Side-chain replacements in a minibinder against a YdhG-like protein

A tyrosine in a surface loop was the most distinctive residue of the site on the target, a YdhG-like domain-containing protein from Micrococcales. Neighbouring strands and loops completed the surface offered to a 65-residue minibinder with two helices. All structures and effects on binding described here were computed, and however reasonable they seem, none was measured.

Target sequence: MGTAVITYLSTIDGADRAALERVYKIAREIVPEAQEGTSYGMAALIYRGKGLIATVRAKKFLALYPYSGAVVAANLNVLANFETTTGSIHYSAEHQLPDIALQSIVTARRAEIDAKTR

Starting binder sequence: GEPTEEQAREDAIDALEDLTNFLLAYAELGGQLPPEASRREFEQKRRAFREALAEFKRKRAENNQ

Modelled complex:
Amino acid sequence: MGTAVITYLSTIDGADRAALERVYKIAREIVPEAQEGTSYGMAALIYRGKGLIATVRAKKFLALYPYSGAVVAANLNVLANFETTTGSIHYSAEHQLPDIALQSIVTARRAEIDAKTR
Amino acid sequence: GEPTEEQAREDAIDALEDLTNFLLAYAELGGQLPPEASRREFEQKRRAFREALAEFKRKRAENNQ
Repeated sequence: MGTAVITYLSTIDGADRAALERVYKIAREIVPEAQEGTSYGMAALIYRGKGLIATVRAKKFLALYPYSGAVVAANLNVLANFETTTGSIHYSAEHQLPDIALQSIVTARRAEIDAKTR
Repeated sequence: GEPTEEQAREDAIDALEDLTNFLLAYAELGGQLPPEASRREFEQKRRAFREALAEFKRKRAENNQ
């Protein structure tokens, strides 16, 4: 039973914390069996031994990291108003991803993990 | 089950992608763990790639007989 996400979030206050918490809340609604852990140096939700998603505060933005460039690429239509990199989506407390985008990204990553895990 | 050459190749490619994705994520996001934990994760992924690559090379050599 990991506590990496709740521990990480305890170091962050204010609107940034609330924005990060919202992402994890939505992700847990979609994948309730996901567990807290670490992957790629980040506190993350882990599903079937693989990183499901992480969301973290960087110096100039908040980042959603779905552990899959393919998931980012497949969801560009719902991410048109957000800067993306190969593996991440940038957002802020003042400009958060809509529920439908978060749901689409988490669902796609879960399906990707399920397809690769027997 | 013992992997085929094709499956061992795919495992090696997957391990390399995992390693490079770790490095890119760490470079972009600065890591959220003490440096020692991040170093251990890097070493684990590097070892996983080297082992997968070795298995692919072994299977390829078997098939080239």

In the starting model, that tyrosine, target Y40, lay among binder residues D18, N21, F22 and A25 of the first helix and E41 and K45 of the second. Binder E28 and L29 faced the target's strands, while Q32 and L33 made contact from the loop between the helices.

Trial 1 combined F to H at position 22, E to P at position 28, G to A at position 31 and L to R at position 33, and was predicted to diminish binding greatly. Binder F22 had rested against target Y40, E28 had hydrogen-bonded to target T85, S88 and H90, and both loop residues had lain by target G41. The variant could not be placed reliably. Proline would remove those bonds and strain the helix, but its share of the loss was not isolated.

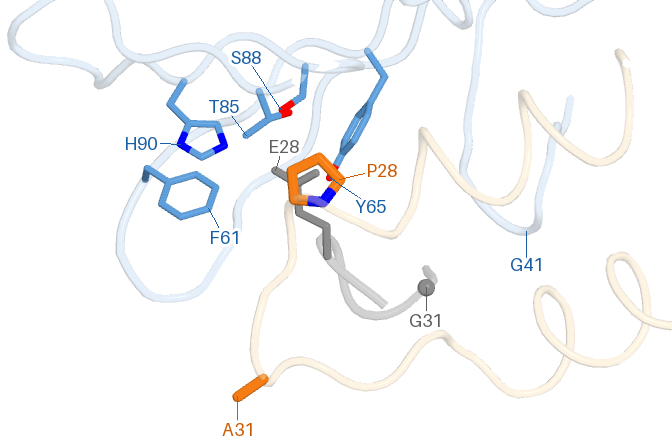
E to P at position 28 and G to A at position 31, with old side chains gray, new ones orange and target residues, including G41, T85, S88 and H90, blue. Dashes in these pictures mark polar contacts in a single prediction; only those that persist from model to model count as bonds in the text.

Trial 2 made Q to E at position 7, N to G at position 21, G to P at position 31 and N to R at position 64, which together were predicted to diminish binding. Of the original residues, only N21 had made substantial contact, with target Y40. No dependable complex emerged, and glycine in the helix or proline in the loop could each have contributed.

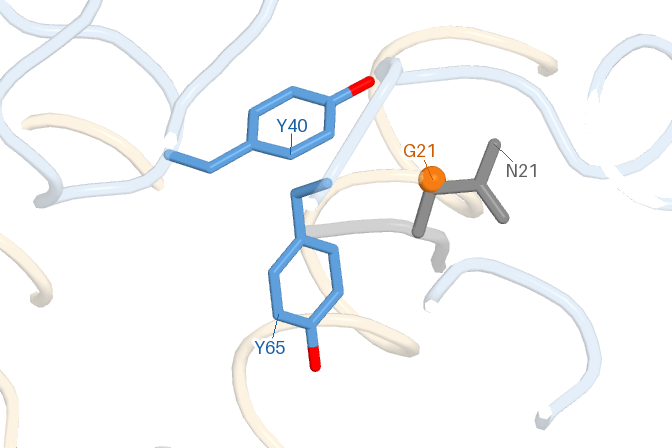
N to G at position 21, beside target Y40 and Y65.

In trial 3, F to M at position 22 was predicted to boost binding, giving a new best design so far. Both side chains lay against target Y40, but contacts shifted elsewhere along the first helix. Binder D14, L24 and E28 gained contact with target K116, T86 and F61, respectively, while A25 left target Y40 and E28 left target T85. Flexible methionine may have let the helix settle differently than the rigid ring had.

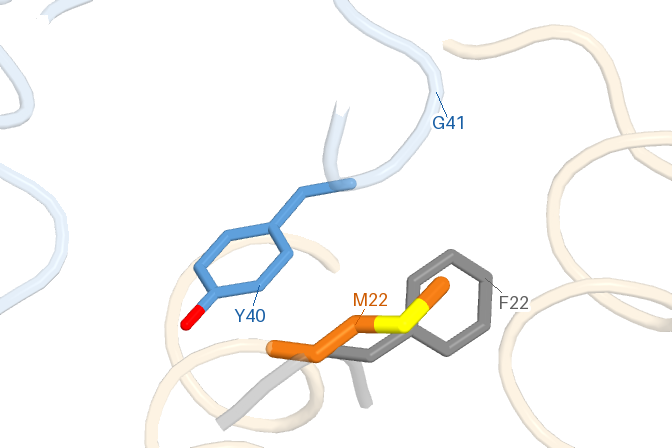
F to M at position 22, with target Y40 and G41.

Trial 4, E to S at position 41, was predicted to diminish binding sharply. From the second helix, the glutamate had touched target S39 and Y40 and hydrogen-bonded to the backbone of Y40 and G41. The variant had no reliable placement; serine was probably too short to reach that backbone.

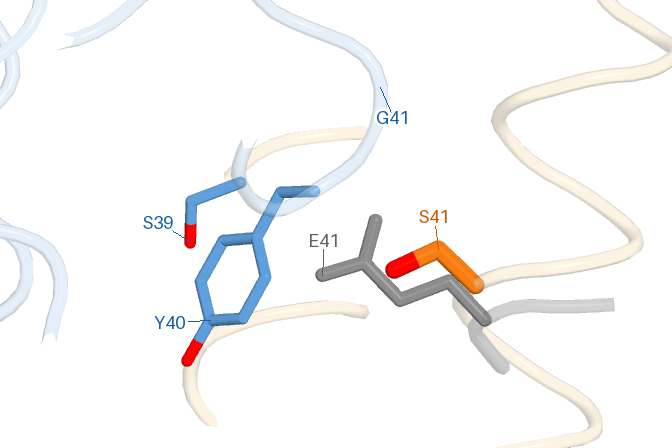
E to S at position 41, facing target S39, Y40 and G41.

With D to Y at position 18, trial 5 was predicted to diminish binding severely. The first-helix aspartate had hydrogen-bonded to target Y40. The new contacts were uncertain, but a bulky ring would be unlikely to reproduce the geometry of a small carboxylate.

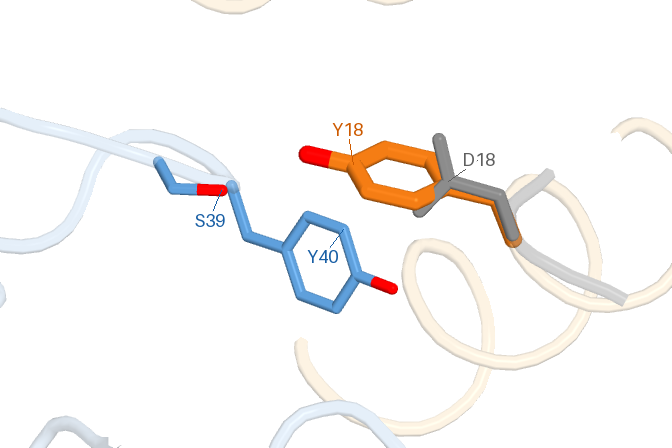
D to Y at position 18, with the variant superimposed on the earlier design's pose near target S39 and Y40.

Trial 6 introduced Q to D at position 32 and was predicted to diminish binding. In the best design so far, this loop glutamine hydrogen-bonded to the backbone of target R57 and K59 and leaned on A58. Aspartate only grazed A58 and K59, plausibly because it is shorter and lacks the amide's hydrogen-bond donor.

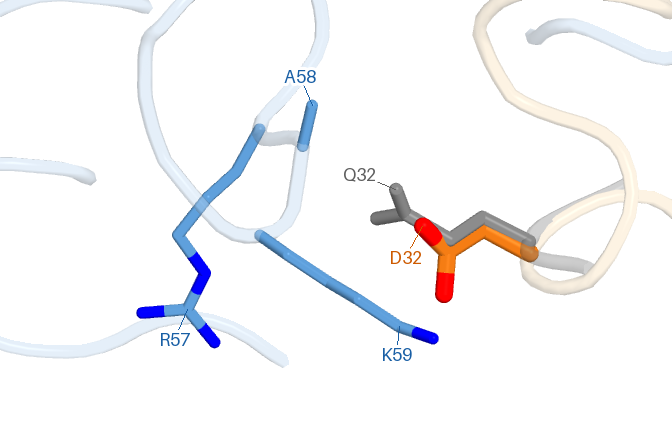
Q to D at position 32, near target R57, A58 and K59.

Trial 7 joined D to Y at position 11, A to G at position 25, Q to A at position 32 and E to N at position 41. The set was predicted to diminish binding greatly, and gave no trustworthy complex. Binder D11 had lacked a steady partner, but A25 had met target Y65, and Q32 and E41 had bonded to the target's backbone, so several interactions were at risk together.

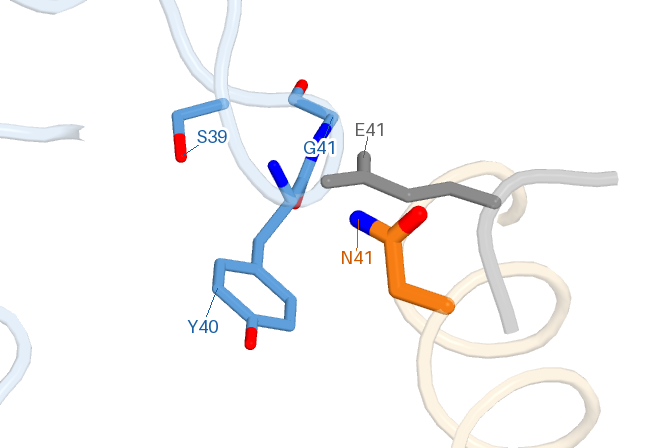
E to N at position 41, with target S39, Y40 and G41.

E to P at position 41, in trial 8, was predicted to diminish binding steeply. The binder's position was unresolved. Proline cannot replace the carboxylate's bonds to target Y40 and G41, and may also have distorted the second helix.

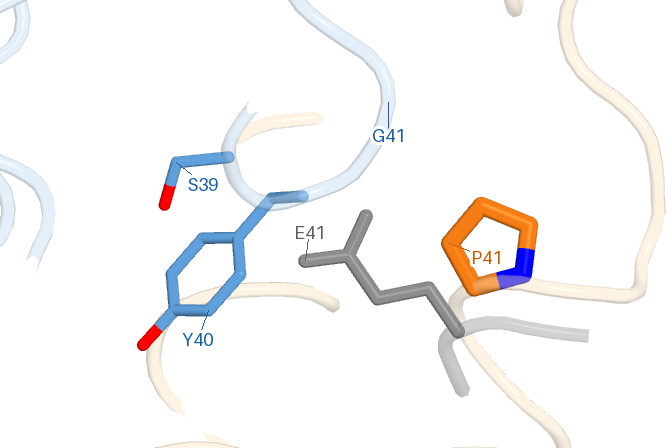
E to P at position 41, beside target S39, Y40 and G41.

Trial 9 tested E to R at position 28, which was predicted to diminish binding by a wide margin. The glutamate had nestled against target F61 and H90 and hydrogen-bonded to Y65, S88 and H90. Arginine yielded no credible arrangement, suggesting that this polar cluster suited a hydrogen-bond acceptor better than a longer, positively charged donor.

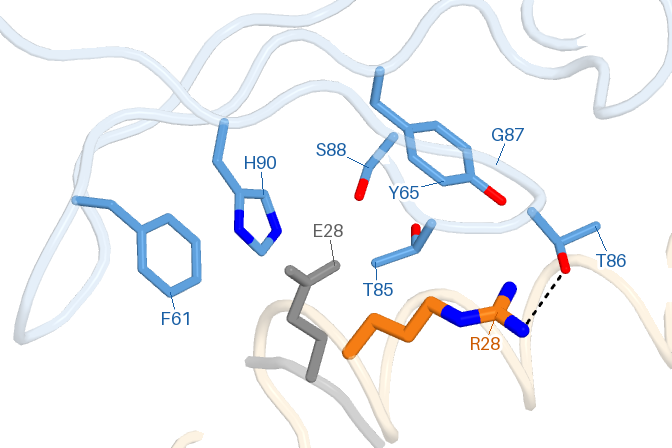
E to R at position 28, among target residues including F61, Y65, S88 and H90.

In trial 10, E to K at position 41 was predicted to diminish binding strongly, leaving the complex ill defined. The backbone NH groups of target Y40 and G41 were the glutamate's likely partners, and a charged lysine cannot accept hydrogen bonds from them.

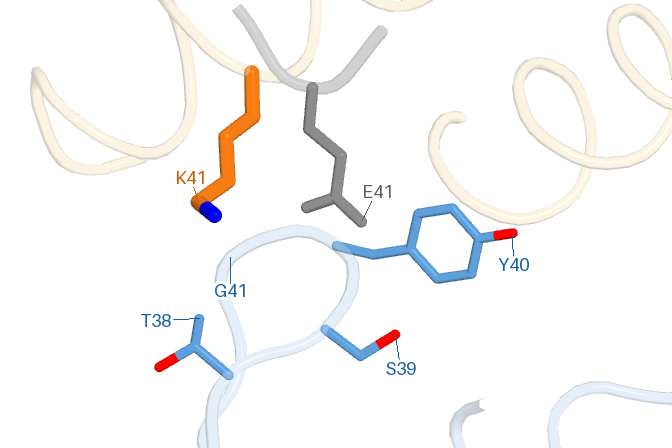
E to K at position 41, near target T38, S39, Y40 and G41.

Trial 11, E to W at position 41, was likewise predicted to diminish binding greatly, without a reliable placement. A large aromatic surface apparently could not compensate for the glutamate's bonds to the target loop.

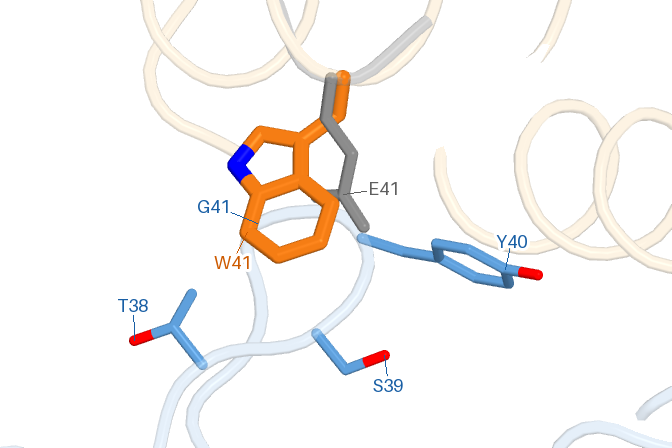
E to W at position 41, with target T38, S39, Y40 and G41.

Trial 12 made N to L at position 21 and was predicted to boost binding greatly, so L21 joined M22 in the best design so far. Asparagine had contacted only target Y40, whereas leucine kept that contact and also reached target S68 and T86. A nonpolar side chain probably filled the space between these loops better, and leucine's preference for helices may have helped.

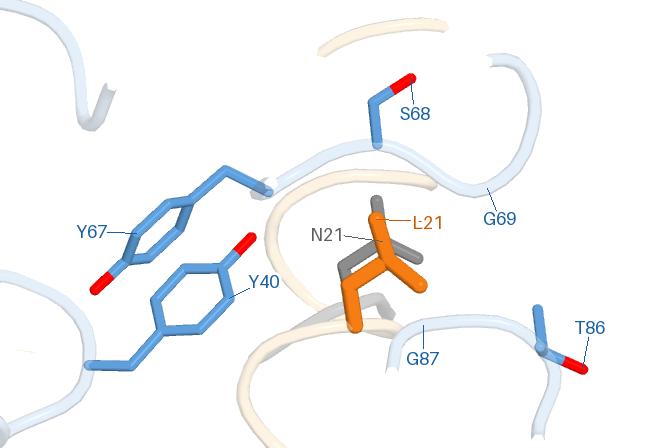
N to L at position 21, among target residues including Y40, S68 and T86.

R to M at position 46, in trial 13, was predicted to leave binding essentially unchanged and was not adopted. Neither side chain at this second-helix position engaged the target consistently.

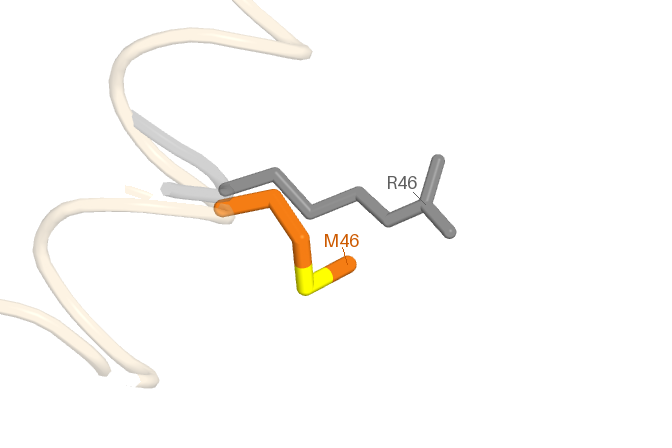
R to M at position 46, with no target residue near enough to draw.

Trial 14 combined L to I at position 21, A to Q at position 25, Q to H at position 32 and L to I at position 33, and was predicted to diminish binding severely. Binder L21 had spanned target Y40, S68 and T86, A25 had met target Y65, Q32 had bonded to the backbone of target R57, and L33 had skimmed the tyrosine's loop. Glutamine may have crowded target Y65, but with no dependable model and simultaneous replacements, the cause remained open.

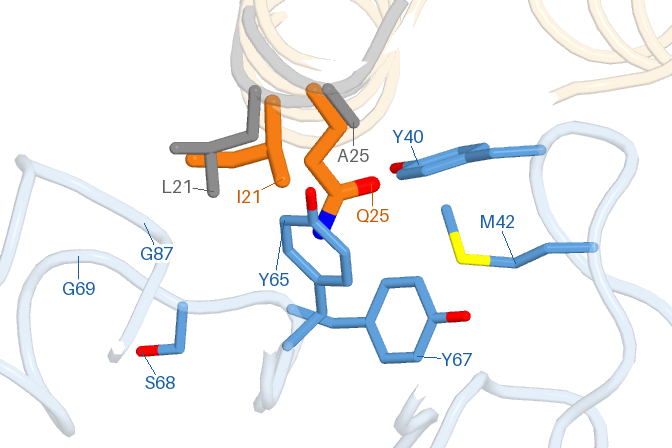
L to I at position 21 and A to Q at position 25, near target residues including Y40, M42, Y65 and S68.

In trial 15, L to Y at position 21 was predicted to diminish binding. Tyrosine kept target Y40 and S68, lost T86, and added Y65, Y67 and G87, with hydrogen bonds to the backbone of the latter two. These richer contacts did not explain the result, although losing T86 or burying a hydroxyl may have carried a cost.

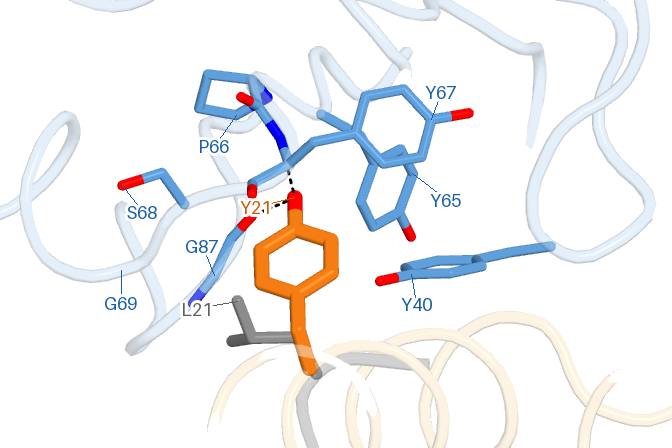
L to Y at position 21, with target residues including Y40, Y65, Y67, S68 and G87.

Trial 16 comprised D to F at position 18, Q to V at position 32, P to L at position 34 and E to S at position 41. Together they were predicted to diminish binding sharply, and the binder could not be positioned with confidence. Binder P34 had only brushed target G41, but the others had supplied hydrogen bonds to target Y40, R57 and G41. The serine replacement, costly by itself in trial 4, may have been sufficient.

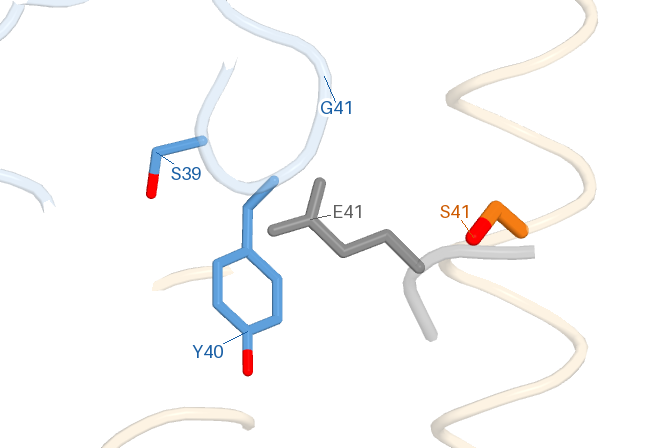
E to S at position 41, next to target S39, Y40 and G41.

Trial 17 comprised Q to E at position 7, S to T at position 38, R to M at position 46 and N to R at position 64. Together they were predicted to boost binding, and all were carried forward. Binder E7 lightly touched target R118, where glutamine had had no steady partner; T38 grazed target G41 as serine had; and M46 and R64 made no lasting contact. Charge attraction to R118 may have helped, but such marginal contacts explained little, and no single replacement could be credited.

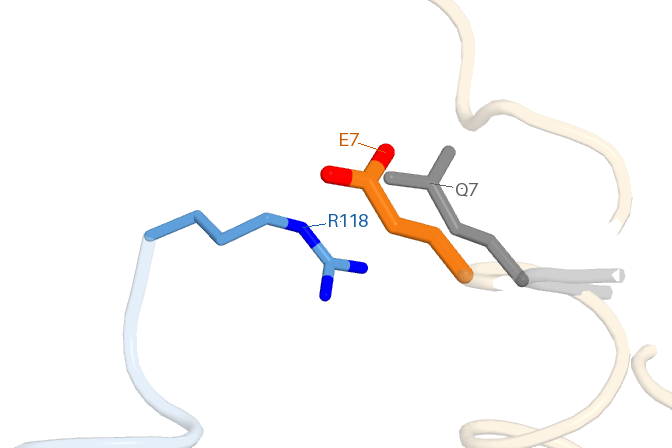
Q to E at position 7, near target R118.

Trial 18, L to V at position 21, was predicted to diminish binding. Valine retained target Y40 and S68 but exchanged T86 for Y67. Elsewhere, binder Y26 and E41 settled against target Y40, and binder P34 left target G41. Both valine and tyrosine thus missed target T86, suggesting that leucine's shape fitted this space better.

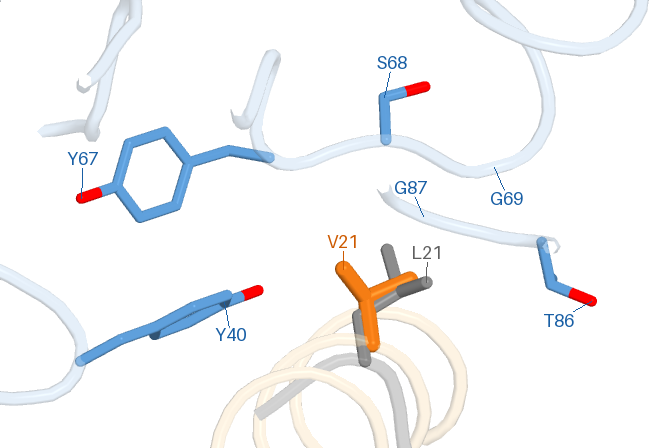
L to V at position 21, among target residues including Y40, Y67, S68 and T86.

The best design overall came from trial 17. It carried E7, L21, M22, T38, M46 and R64, which together were predicted to boost binding greatly over the start, with a confidently modelled interface.

Final binder sequence: GEPTEEEAREDAIDALEDLTLMLLAYAELGGQLPPEATRREFEQKMRAFREALAEFKRKRAENRQ

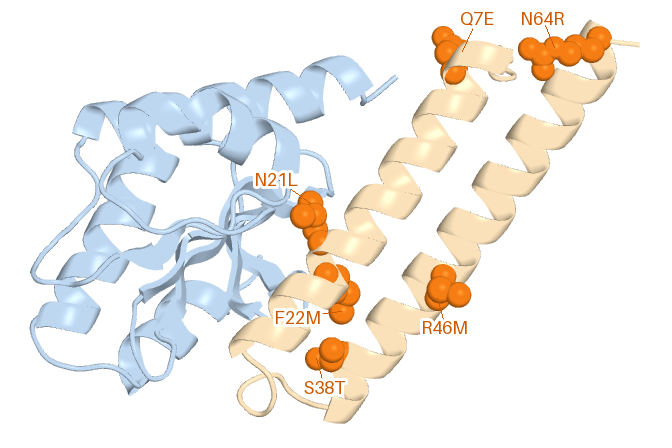
The whole final complex, with the target pale blue, the binder pale orange and side chains that differ from the start as orange spheres.

Overall, the predictions favored a binder that surrounded target Y40 with both polar and nonpolar groups: aspartate at position 18 to hydrogen-bond to it, glutamate at 41 to reach its loop's backbone, flexible methionine at 22, and leucine at 21 extending to target S68 and T86. They also favored glutamate at 28 for target Y65, S88 and H90, and glutamine at 32 for the backbone of target R57. Supporting contacts, never tested individually, came from nonpolar binder L24, A25 and L29, from binder K45 against the tyrosine, and from salt bridges joining binder D11 and D14 to target R118 and K116, respectively. The changes to avoid were replacing the glutamate at 41, reversing the charge at 28, placing an aromatic ring at 18, shortening 32 to aspartate, and exchanging the leucine at 21 for the smaller valine or the bulkier tyrosine.